Mutating an antibody Fv against a DUF2958 domain-containing protein

The starting design is an antibody Fv that rests both of its chains against the strands of a DUF2958 domain-containing protein from Anaerolineae, reaching out to nearby helices and loops. Every structure and binding outcome here comes from a structure prediction model, and nothing has been measured in an assay.

Target sequence: MDMLAQVKFFTPDSNWTWYATKFDGQDIFFGLVAGLEVELGYFSLSELQEVRGPWGLPIERDLHFEPQTLRVLIKKHKHERLRQISCSKLKMK

Starting design: VH: QVQLVQSGAEVKKPGASVKVSCKASGYTFTMYHMHWVRQAPGQGLEWMGEIRPRNGNTNYNEKFKSRVTMTRDTSTSTVYMELSSLRSEDTAVYYCARSYGRSALSLWGQGTTVTVSS VL: DIQMTQSPSSLSASVGDRVTITCRASQGIDFFLAWYQQKPGKAPKLLIYSADILKTGVPSRFSGSGSGTDFTFTISSLQPEDIATYYCQQYDNYPFTFGQGTKLEIK

The predicted pose of the binder on its target:
């Protein structure tokens, strides 16, 4: 998967991140979402605009994001998710 | 725990209707799309349609469009699928399944067996 | 509608064998292809999405490849718990459609 993510959105008050490679000019992005799981597919701009985090904050666009391939981003977020799960189990003990 | 829990098995006669429920828990219900997929005994998987819980918009497989209705109740985080004018060939296990937007079906309910017999 | 054709329809292999299942789409679907595993009496379980991306928590012996119309699902070393029926599914266009399934058995 060599497509470049051009745009990054994130929740300022939680840990959800969206990366978009394509936009249909109206409502539909294609890209990666790192949320409860790492998923790849089509998602809606209008639905993103309705997202609010636990403190009621809307999503933001990362204005300093440098384009990266989906393959790199998938690896990054899958690795971070597995590490967080492992750390949580250790801390509970 | 993120899960989809479906209503129990149903036995119906030809010509009747059935309404199957799918309750979501452990995630924000309106952030995901919900699909219905059925499987007749010994057969493969057949996509029936989807609903967007945020606004109730639906997209039905043409095969079922005249007989299927999908609805949701955001206050209970529940999706419903109603299939009318039942025939014996509608005997199947009916699954709900979740996707983020238009993507693969990453989470599935346990299935609901619907038996249509005279 | 996009037809998905799996091959073979059934397969018998020994523990440790490399297993390959193919899936062909009747028109180009880019990489919008998923693979599911279904054990008797259970719901399908997503293994692979976007043709070659493993869902988190899926063992690394599973893999997928392909784009366009021709796709391959591979188990590098078959394990006893891999007895199941495997389905491909496209999500490029509506309606979503599944392959007919491949029943995998252990010799």
């Amino acid at each position: 998967m060599d497509m470049l993510a051009q745009v990054k959105f994130f929740t300022p008050d939680s840990n959800w991140t969206w990366y978009a490679t394509k936009f249909d000019g109206q409502d539909i992005f294609f890209g990666l979402v790192a949320g409860l799981e790492v998923e790849l597919g089509y998602f809606s701009l209008s639905e993103l605009q309705e997202v609010r985090g636990p403190w009621g904050l809307p999503i933001e666009r990362d204005l300093h994001f440098e384009p990266q391939t989906l393959r790199v981003l998938i690896k990054k977020h899958k690795h971070e998710r597995l590490r967080q799960i492992s750390c949580s189990k250790l801390k509970m003990k | 725990q993120v899960q989809l829990v479906q209503s129990g098995a149903e036995v119906k006669k030809p010509g009747a209707s059935v309404k199957v429920s799918c309750k979501a828990s452990g995630y924000t219900f309106t952030m995901y799309h919900m699909h219905w997929v059925r499987q007749a005994p010994g057969q493969g998987l057949e996509w029936m349609g989807e609903i967007r819980p945020r606004n109730g918009n639906t997209n039905y497989n043409e095969k079922f469009k005249s007989r299927v209705t999908m609805t949701r109740d955001t206050s209970t985080s529940t999706v419903y699928m109603e299939l009318s004018s039942l025939r014996s060939e509608d005997t199947a296990v009916y699954y709900c399944a979740r996707s983020y937007g238009r993507s693969a079906l990453s989470l599935w309910g346990q299935g609901t067996t619907v038996t249509v017999s005279s | 509608d996009i037809q998905m054709t799996q091959s073979p329809s059934s397969l018998s292999a020994s523990v440790g064998d490399r297993v390959t299942i193919t899936c062909r789409a009747s028109q180009g679907i880019d990489f919008f292809l998923a693979w599911y595993q279904q054990k008797p009496g259970k719901a399908p379980k997503l293994l692979i999405y976007s043709a070659d991306i493993l869902k988190t928590g899926v063992p690394s012996r599973f893999s997928g490849s392909g784009s366009g119309t021709d796709f391959t699902f591979t188990i590098s070393s078959l394990q006893p718990e891999d007895i199941a029926t495997y389905y491909c599914q496209q999500y490029d266009n509506y309606p979503f459609t599944f392959g007919q399934g491949t029943k995998l058995e252990i010799k």

Antibody residues carry the prefix H: for the heavy chain or L: for the light chain, and residues without a prefix belong to the target. Numbering is sequential along each chain and follows no antibody scheme.

From CDR-H3, H:Tyr100 lies against a hydrophobic patch formed by target Trp16, Trp18, Val33 and Phe43, while H:Arg102 pairs its backbone with that of Tyr42. H:His33, H:Arg52 and H:Arg54 face an acidic helix bearing Glu47 and Glu50. The light chain covers Phe30, Tyr42 and the stretch from Glu37 to Leu40. Each variant is built on, and compared with, the best design so far, called the template.

The first variant combines H:Tyr100Arg and L:Ser50Lys. The tyrosine packs into the hydrophobic patch and hydrogen-bonds to Trp18, while the serine only grazes Met1 and Leu40. The pair is predicted to impair binding severely and is dropped. No reliable pose emerges, so the new contacts are unknown, but putting a charge against a nonpolar patch is a likely cost.

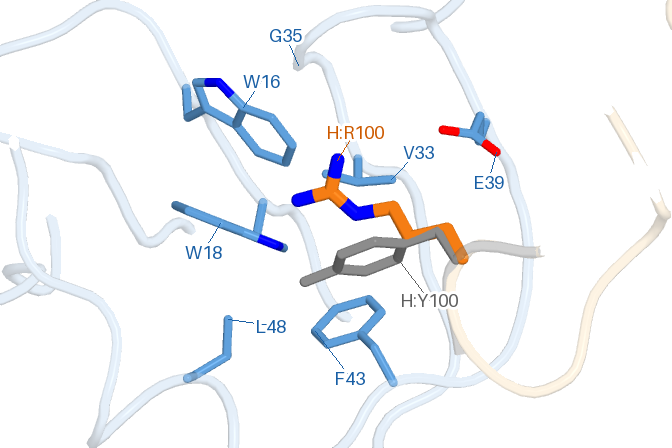
H:Tyr100Arg laid onto the template's pose near target Trp16, Trp18, Val33 and Phe43, with the old side chain gray, the new one orange and target residues blue. Only one of the repeated predictions is pictured each time, with dashes for its possible hydrogen bonds; the text counts only contacts that most of the models share.

Next come L:Phe32Gln and L:Tyr49Asn. In CDR-L1, L:Phe32 rests on Phe30 and Tyr42; the framework residue L:Tyr49 touches Glu39 and Leu40 and hydrogen-bonds to the Val38 backbone. This variant outperforms the template in silico and replaces it. The glutamine keeps Phe30, the asparagine keeps Glu39 and the backbone bond, and neighbouring L:Ser50 now packs against Leu40 and bonds to its backbone. L:Lys55 still touches Glu37 but loses its salt bridge. A shorter residue at L:49 may let the chain settle closer to the strand, though either mutation could be responsible.

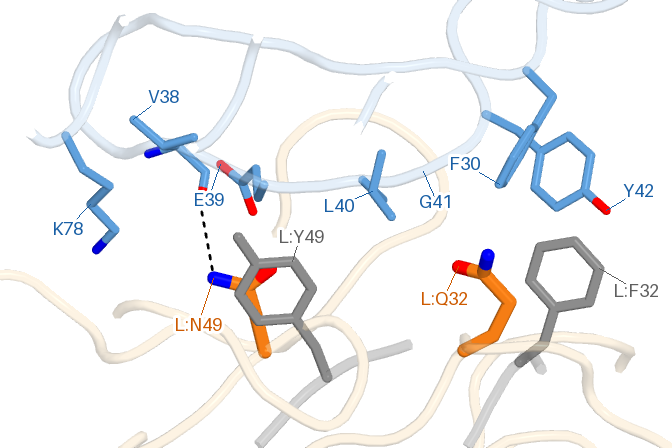
L:Tyr49Asn and L:Phe32Gln with target Phe30, Val38, Glu39, Leu40 and Tyr42.

H:Tyr100Asp is then paired with L:Asp30Arg. The tyrosine occupies its hydrophobic patch, and L:Asp30, in CDR-L1, has no consistent partner. The result is far inferior by the score, and the template stays. Again the pose is too uncertain to read. Aspartate is short and costly to strip of water, which probably makes it a poor substitute for a ring among tryptophans.

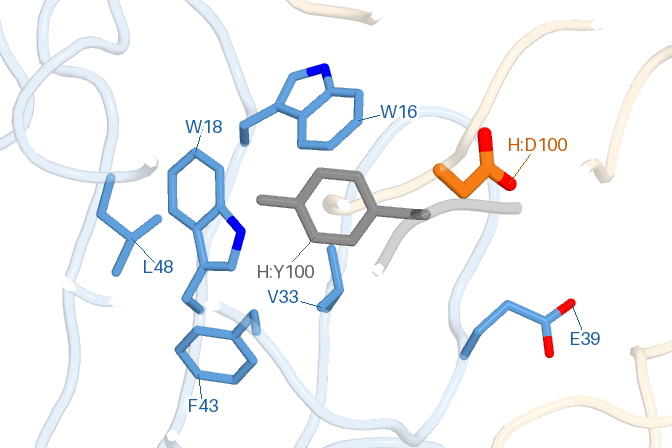
H:Tyr100Asp with target Trp16, Trp18, Val33 and Phe43.

Another variant carries H:Tyr100Trp and L:Lys55Asn, replacing the tyrosine bonded to Trp18 and the CDR-L2 lysine that leans on Glu37. It is expected to reduce affinity and is not kept. The tryptophan touches Trp18, Val33, Phe43 and now Leu48, but gives up Trp16 and the hydrogen bond to Trp18. The asparagine still meets Glu37. The larger ring may fit the patch less exactly, although losing a positive charge beside Glu37 could also matter.

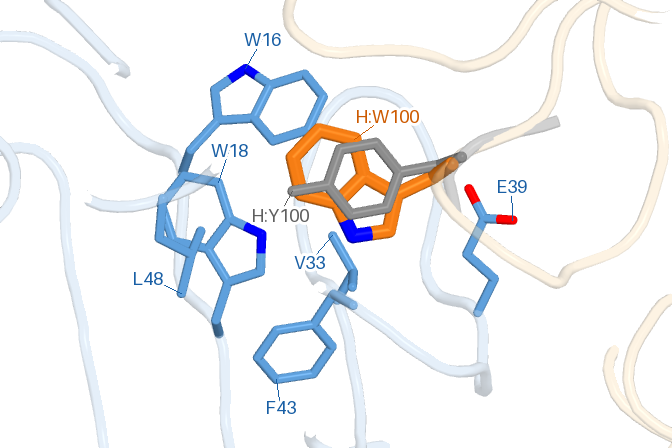
H:Tyr100Trp with target Trp16, Trp18, Val33, Phe43 and Leu48.

L:Asp52Pro changes a single CDR-L2 residue, which in the template forms a salt bridge with Arg71. The mutation is predicted to be helpful and is carried forward. Proline lies against Met1, taking over a contact from L:Ile53, and the hydrogen bond to the Leu40 backbone passes from L:Ser50 to H:Ser103. Salt bridges near solvent often contribute little, so a nonpolar contact and a stiffer loop plausibly outweigh this one.

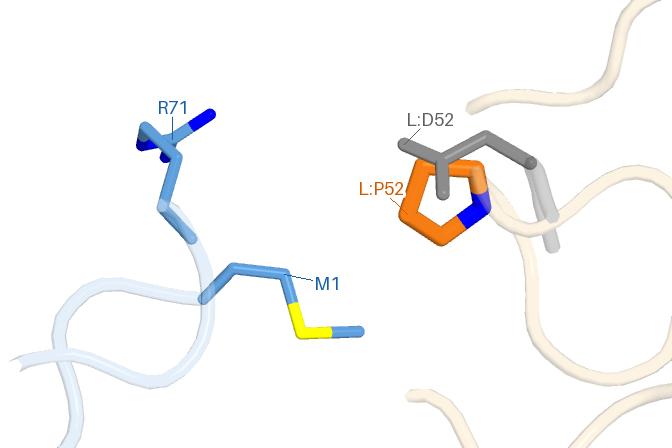
L:Asp52Pro with target Met1 and Arg71.

Within CDR-H3, H:Gly101Phe and H:Ser106Thr alter residues that only brush Tyr42 and Glu39, respectively. The variant underperforms in silico and is set aside. Yet the phenylalanine spreads over Ile28, Tyr42, Phe43, Ser44 and Glu47, the threonine reaches Glu37, and L:Tyr91 gains a bond to the Leu40 backbone. These added contacts do not explain the outcome.

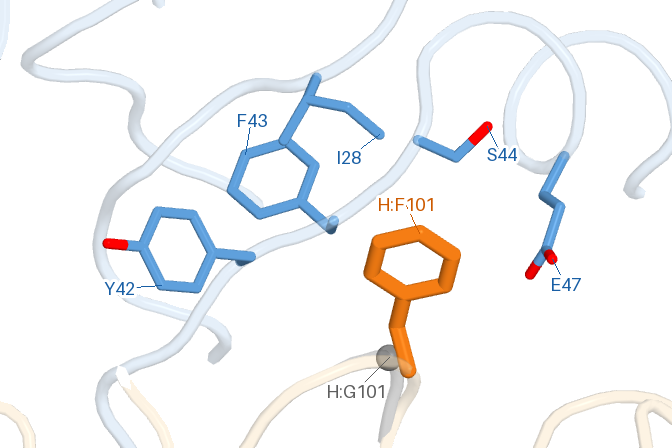
H:Gly101Phe with target Ile28, Tyr42, Phe43, Ser44 and Glu47.

The following variant joins H:His33Leu to H:Tyr100Phe. The CDR-H1 histidine hydrogen-bonds to Glu47, as the tyrosine does to Trp18. Together the mutations are predicted to be very harmful, and neither is kept. Phenylalanine preserves the packing across the patch but cannot make the hydrogen bond, and leucine finds no lasting contact. Farther away, L:Asn49 and L:Lys55 lose their packing with Glu39 and Glu37. The lost hydrogen bonds are a likely cause, though their shares cannot be separated.

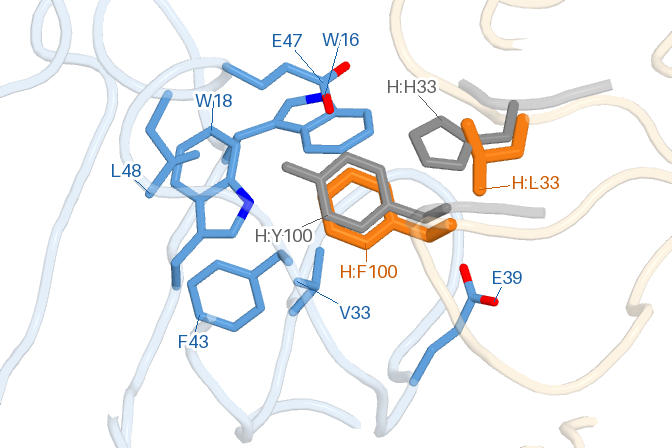
H:Tyr100Phe and H:His33Leu with target Trp16, Trp18, Val33, Phe43 and Glu47.

H:Gly101Phe now appears alone, replacing the glycine that skims Tyr42. It is inferior to the template by the score and is discarded. The ring contacts Tyr42, Phe43 and Glu47, so more contact is again no guarantee of a better prediction. Glycine allows backbone shapes that other residues resist, and CDR-H3 may need that freedom, or simply lack room for a ring.

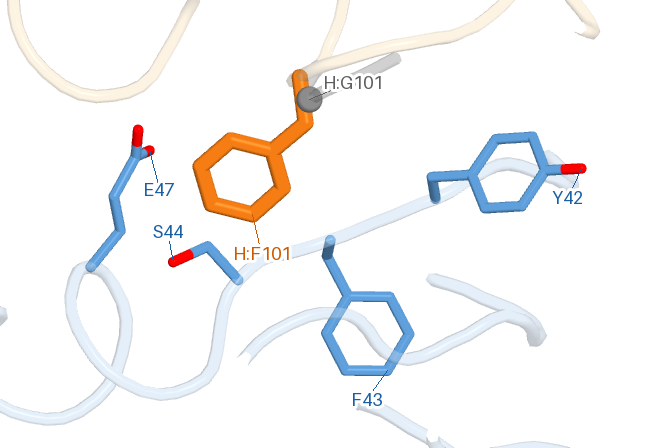
H:Gly101Phe with target Tyr42, Phe43, Ser44 and Glu47.

H:Met31Leu comes with H:Ala104Ser. The CDR-H1 methionine sits against Trp16 and Val51, while the CDR-H3 alanine hardly reaches Glu39. This pair is expected to enhance affinity and enters the template. Leucine holds the methionine's contacts and adds Met92, whereas serine remains as peripheral as alanine. The extended hydrophobic packing is a plausible explanation, but neither mutation is tested alone.

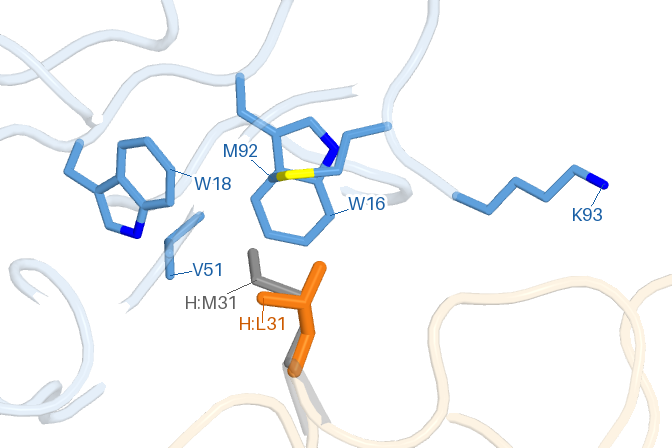
H:Met31Leu with target Trp16, Val51 and Met92.

One position along, H:Tyr32Asn replaces a ring that leans on Trp16. The mutation is predicted to impair binding, so the tyrosine stays. Asparagine still touches Trp16, but despite some new packing elsewhere, H:Tyr100 loses its hydrogen bond to Trp18 and H:Thr28 loses its bonds to the Lys93 backbone. This suggests that H:Tyr32 helps hold the surrounding loops in position.

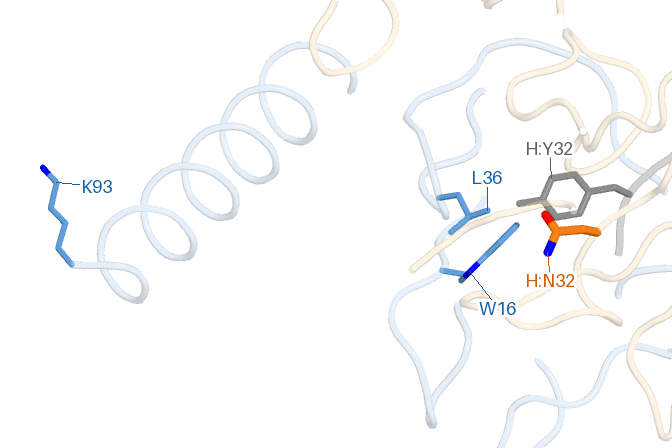
H:Tyr32Asn with target Trp16, Leu36 and Lys93.

H:Tyr32Ala changes the same residue beside Trp16, together with L:Ile53Leu, at a CDR-L2 position touching Leu40 and Ile74. The combination underperforms in silico, leaving the template unchanged. The leucine keeps those contacts and adds Glu39, but the alanine makes no stable contact, and H:Tyr100 loses its hold on Trp18 and Val33. Both variants with a smaller H:32 thus disturb H:Tyr100, which fits a supporting role for the ring.

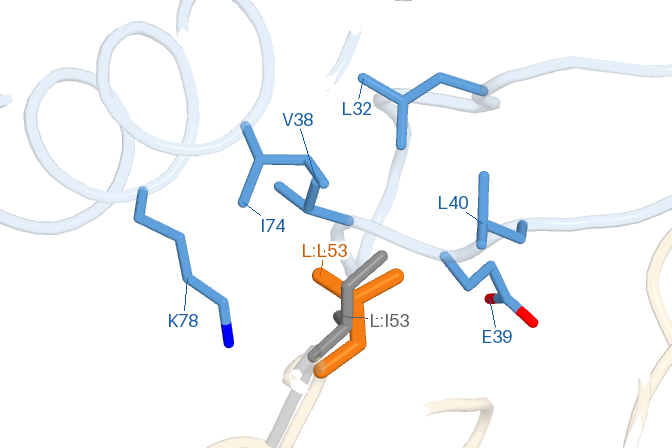
L:Ile53Leu with target Glu39, Leu40 and Ile74.

H:Tyr27Arg alters a CDR-H1 residue that by now has only glancing contact with Leu36 and Lys93. It is predicted to be harmless but brings no clear gain, and is not adopted. The arginine finds no steady partner, and H:Thr28 again loses its bonds to Lys93. Those bonds therefore seem dispensable, which points toward H:Tyr100 as the likelier source of the cost of H:Tyr32Asn.

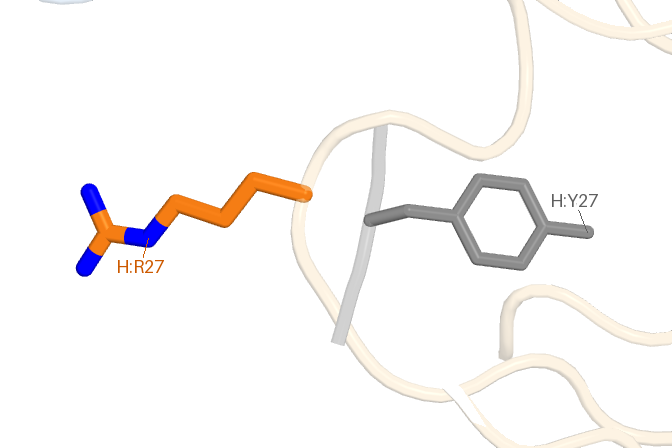
H:Tyr27Arg, with the template laid onto the variant's pose and no target residue near enough to draw.

L:Asn49Lys revisits the framework position, where asparagine now touches Glu39 and hydrogen-bonds to the Leu40 backbone. This mutation is expected to reduce affinity sharply and is rejected. Lysine bonds to the Val38 backbone instead and touches Glu39 without forming a salt bridge. H:Ser103 loses its bond to Leu40, and L:Gln32 loses one it has formed with Tyr42. A long side chain here probably disturbs the fit along the strand, in keeping with the earlier gain when tyrosine gave way to asparagine.

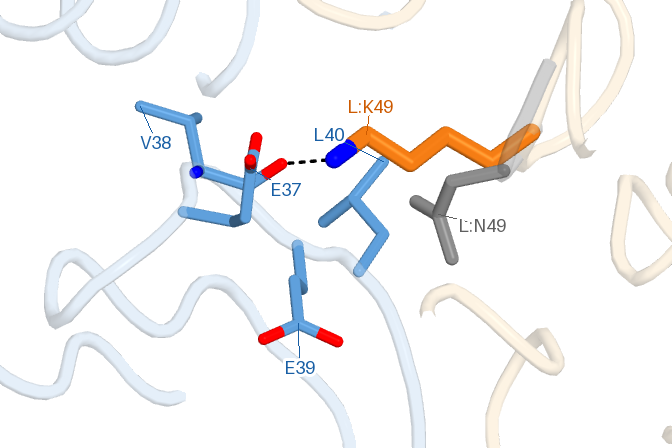
L:Asn49Lys with target Glu37, Val38, Glu39 and Leu40.

H:Gly26Arg and L:Phe31Tyr change the first CDR of each chain. The glycine lies just within reach of Lys93, and the phenylalanine rests on Met3. The variant is superior by the score and becomes the template. Tyrosine covers both Met1 and Met3, while arginine only grazes Lys89. H:Thr28 shifts from Lys93 to bond with the Leu90 backbone and pack against Lys91, and H:Tyr32 leaves Trp16. The gain could come from the broader methionine contact, the rearrangement at the target's tail, or both.

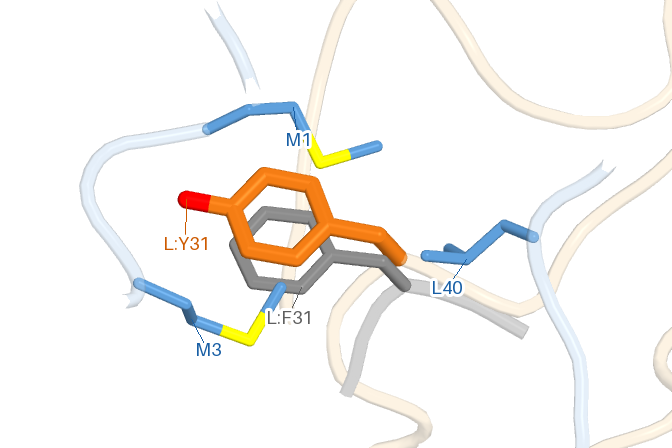
L:Phe31Tyr with target Met1, Met3 and Leu40.

H:Thr28Phe is combined with L:Thr56Arg. H:Thr28 holds Leu90 and Lys91, while L:Thr56, in CDR-L2, hydrogen-bonds to Glu37 through both backbone and side chain. Predicted binding is about unchanged, and the template is retained. Phenylalanine moves to Leu36 and Lys89, and H:Leu31 loses Met92. Arginine keeps the backbone bond to Glu37 and adds packing and a hydrogen bond at Arg81, but brings like charges close together. Gains and losses may roughly cancel.

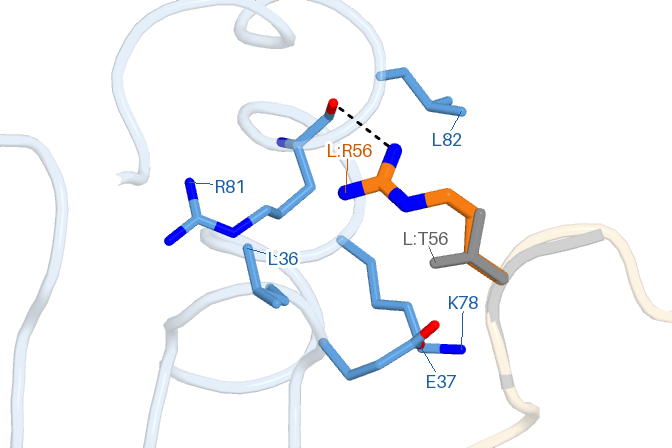
L:Thr56Arg with target Glu37, Lys78, Arg81 and Leu82.

The best design overall carries H:Gly26Arg, H:Met31Leu, H:Ala104Ser, L:Phe31Tyr, L:Phe32Gln, L:Tyr49Asn and L:Asp52Pro. It far outperforms the starting design in silico, and its interface is predicted with confidence.

Final design: VH: QVQLVQSGAEVKKPGASVKVSCKASRYTFTLYHMHWVRQAPGQGLEWMGEIRPRNGNTNYNEKFKSRVTMTRDTSTSTVYMELSSLRSEDTAVYYCARSYGRSSLSLWGQGTTVTVSS VL: DIQMTQSPSSLSASVGDRVTITCRASQGIDYQLAWYQQKPGKAPKLLINSAPILKTGVPSRFSGSGSGTDFTFTISSLQPEDIATYYCQQYDNYPFTFGQGTKLEIK

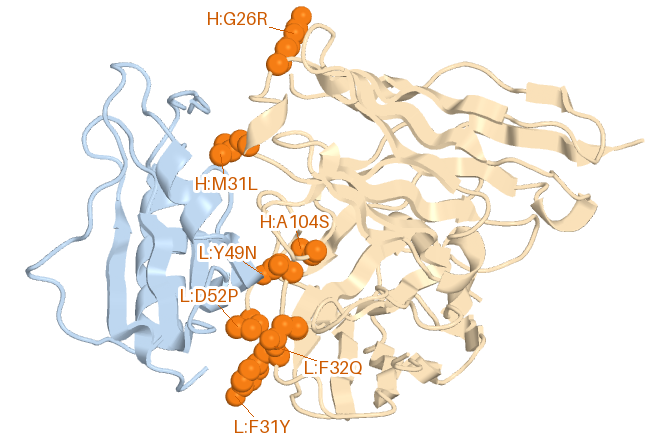
The final complex, with the target pale blue, the antibody pale orange and side chains that differ from the start as orange spheres.

Against this target, the predictions favor tyrosine at H:100, with its ring on Trp16, Trp18 and Val33 and a hydrogen bond to Trp18. Every variant replacing it fares worse, although each also carries a second mutation. Around it they favor a supporting tyrosine at H:32, glycine at H:101 and a hydrophobic residue such as leucine at H:31. H:His33 and H:Arg54 supply hydrogen bonding and positive charge to the acidic helix.

Along the target's strand, the predictions favor compact polar residues, L:Asn49 and H:Ser103, bonding to the Leu40 backbone, with H:Arg102 and L:Gln32 engaging Tyr42. Proline at L:52 and an aromatic ring at L:31 suit the N-terminal methionines, while L:Lys55 and L:Thr56 hold Glu37. The rim at H:27, H:28 and L:56 tolerates the changes tried without benefiting. The choices to avoid are charge at H:100, losing the hydrogen bonds of H:33 and H:100 together, a small residue at H:32, a bulky ring at H:101 and lysine at L:49.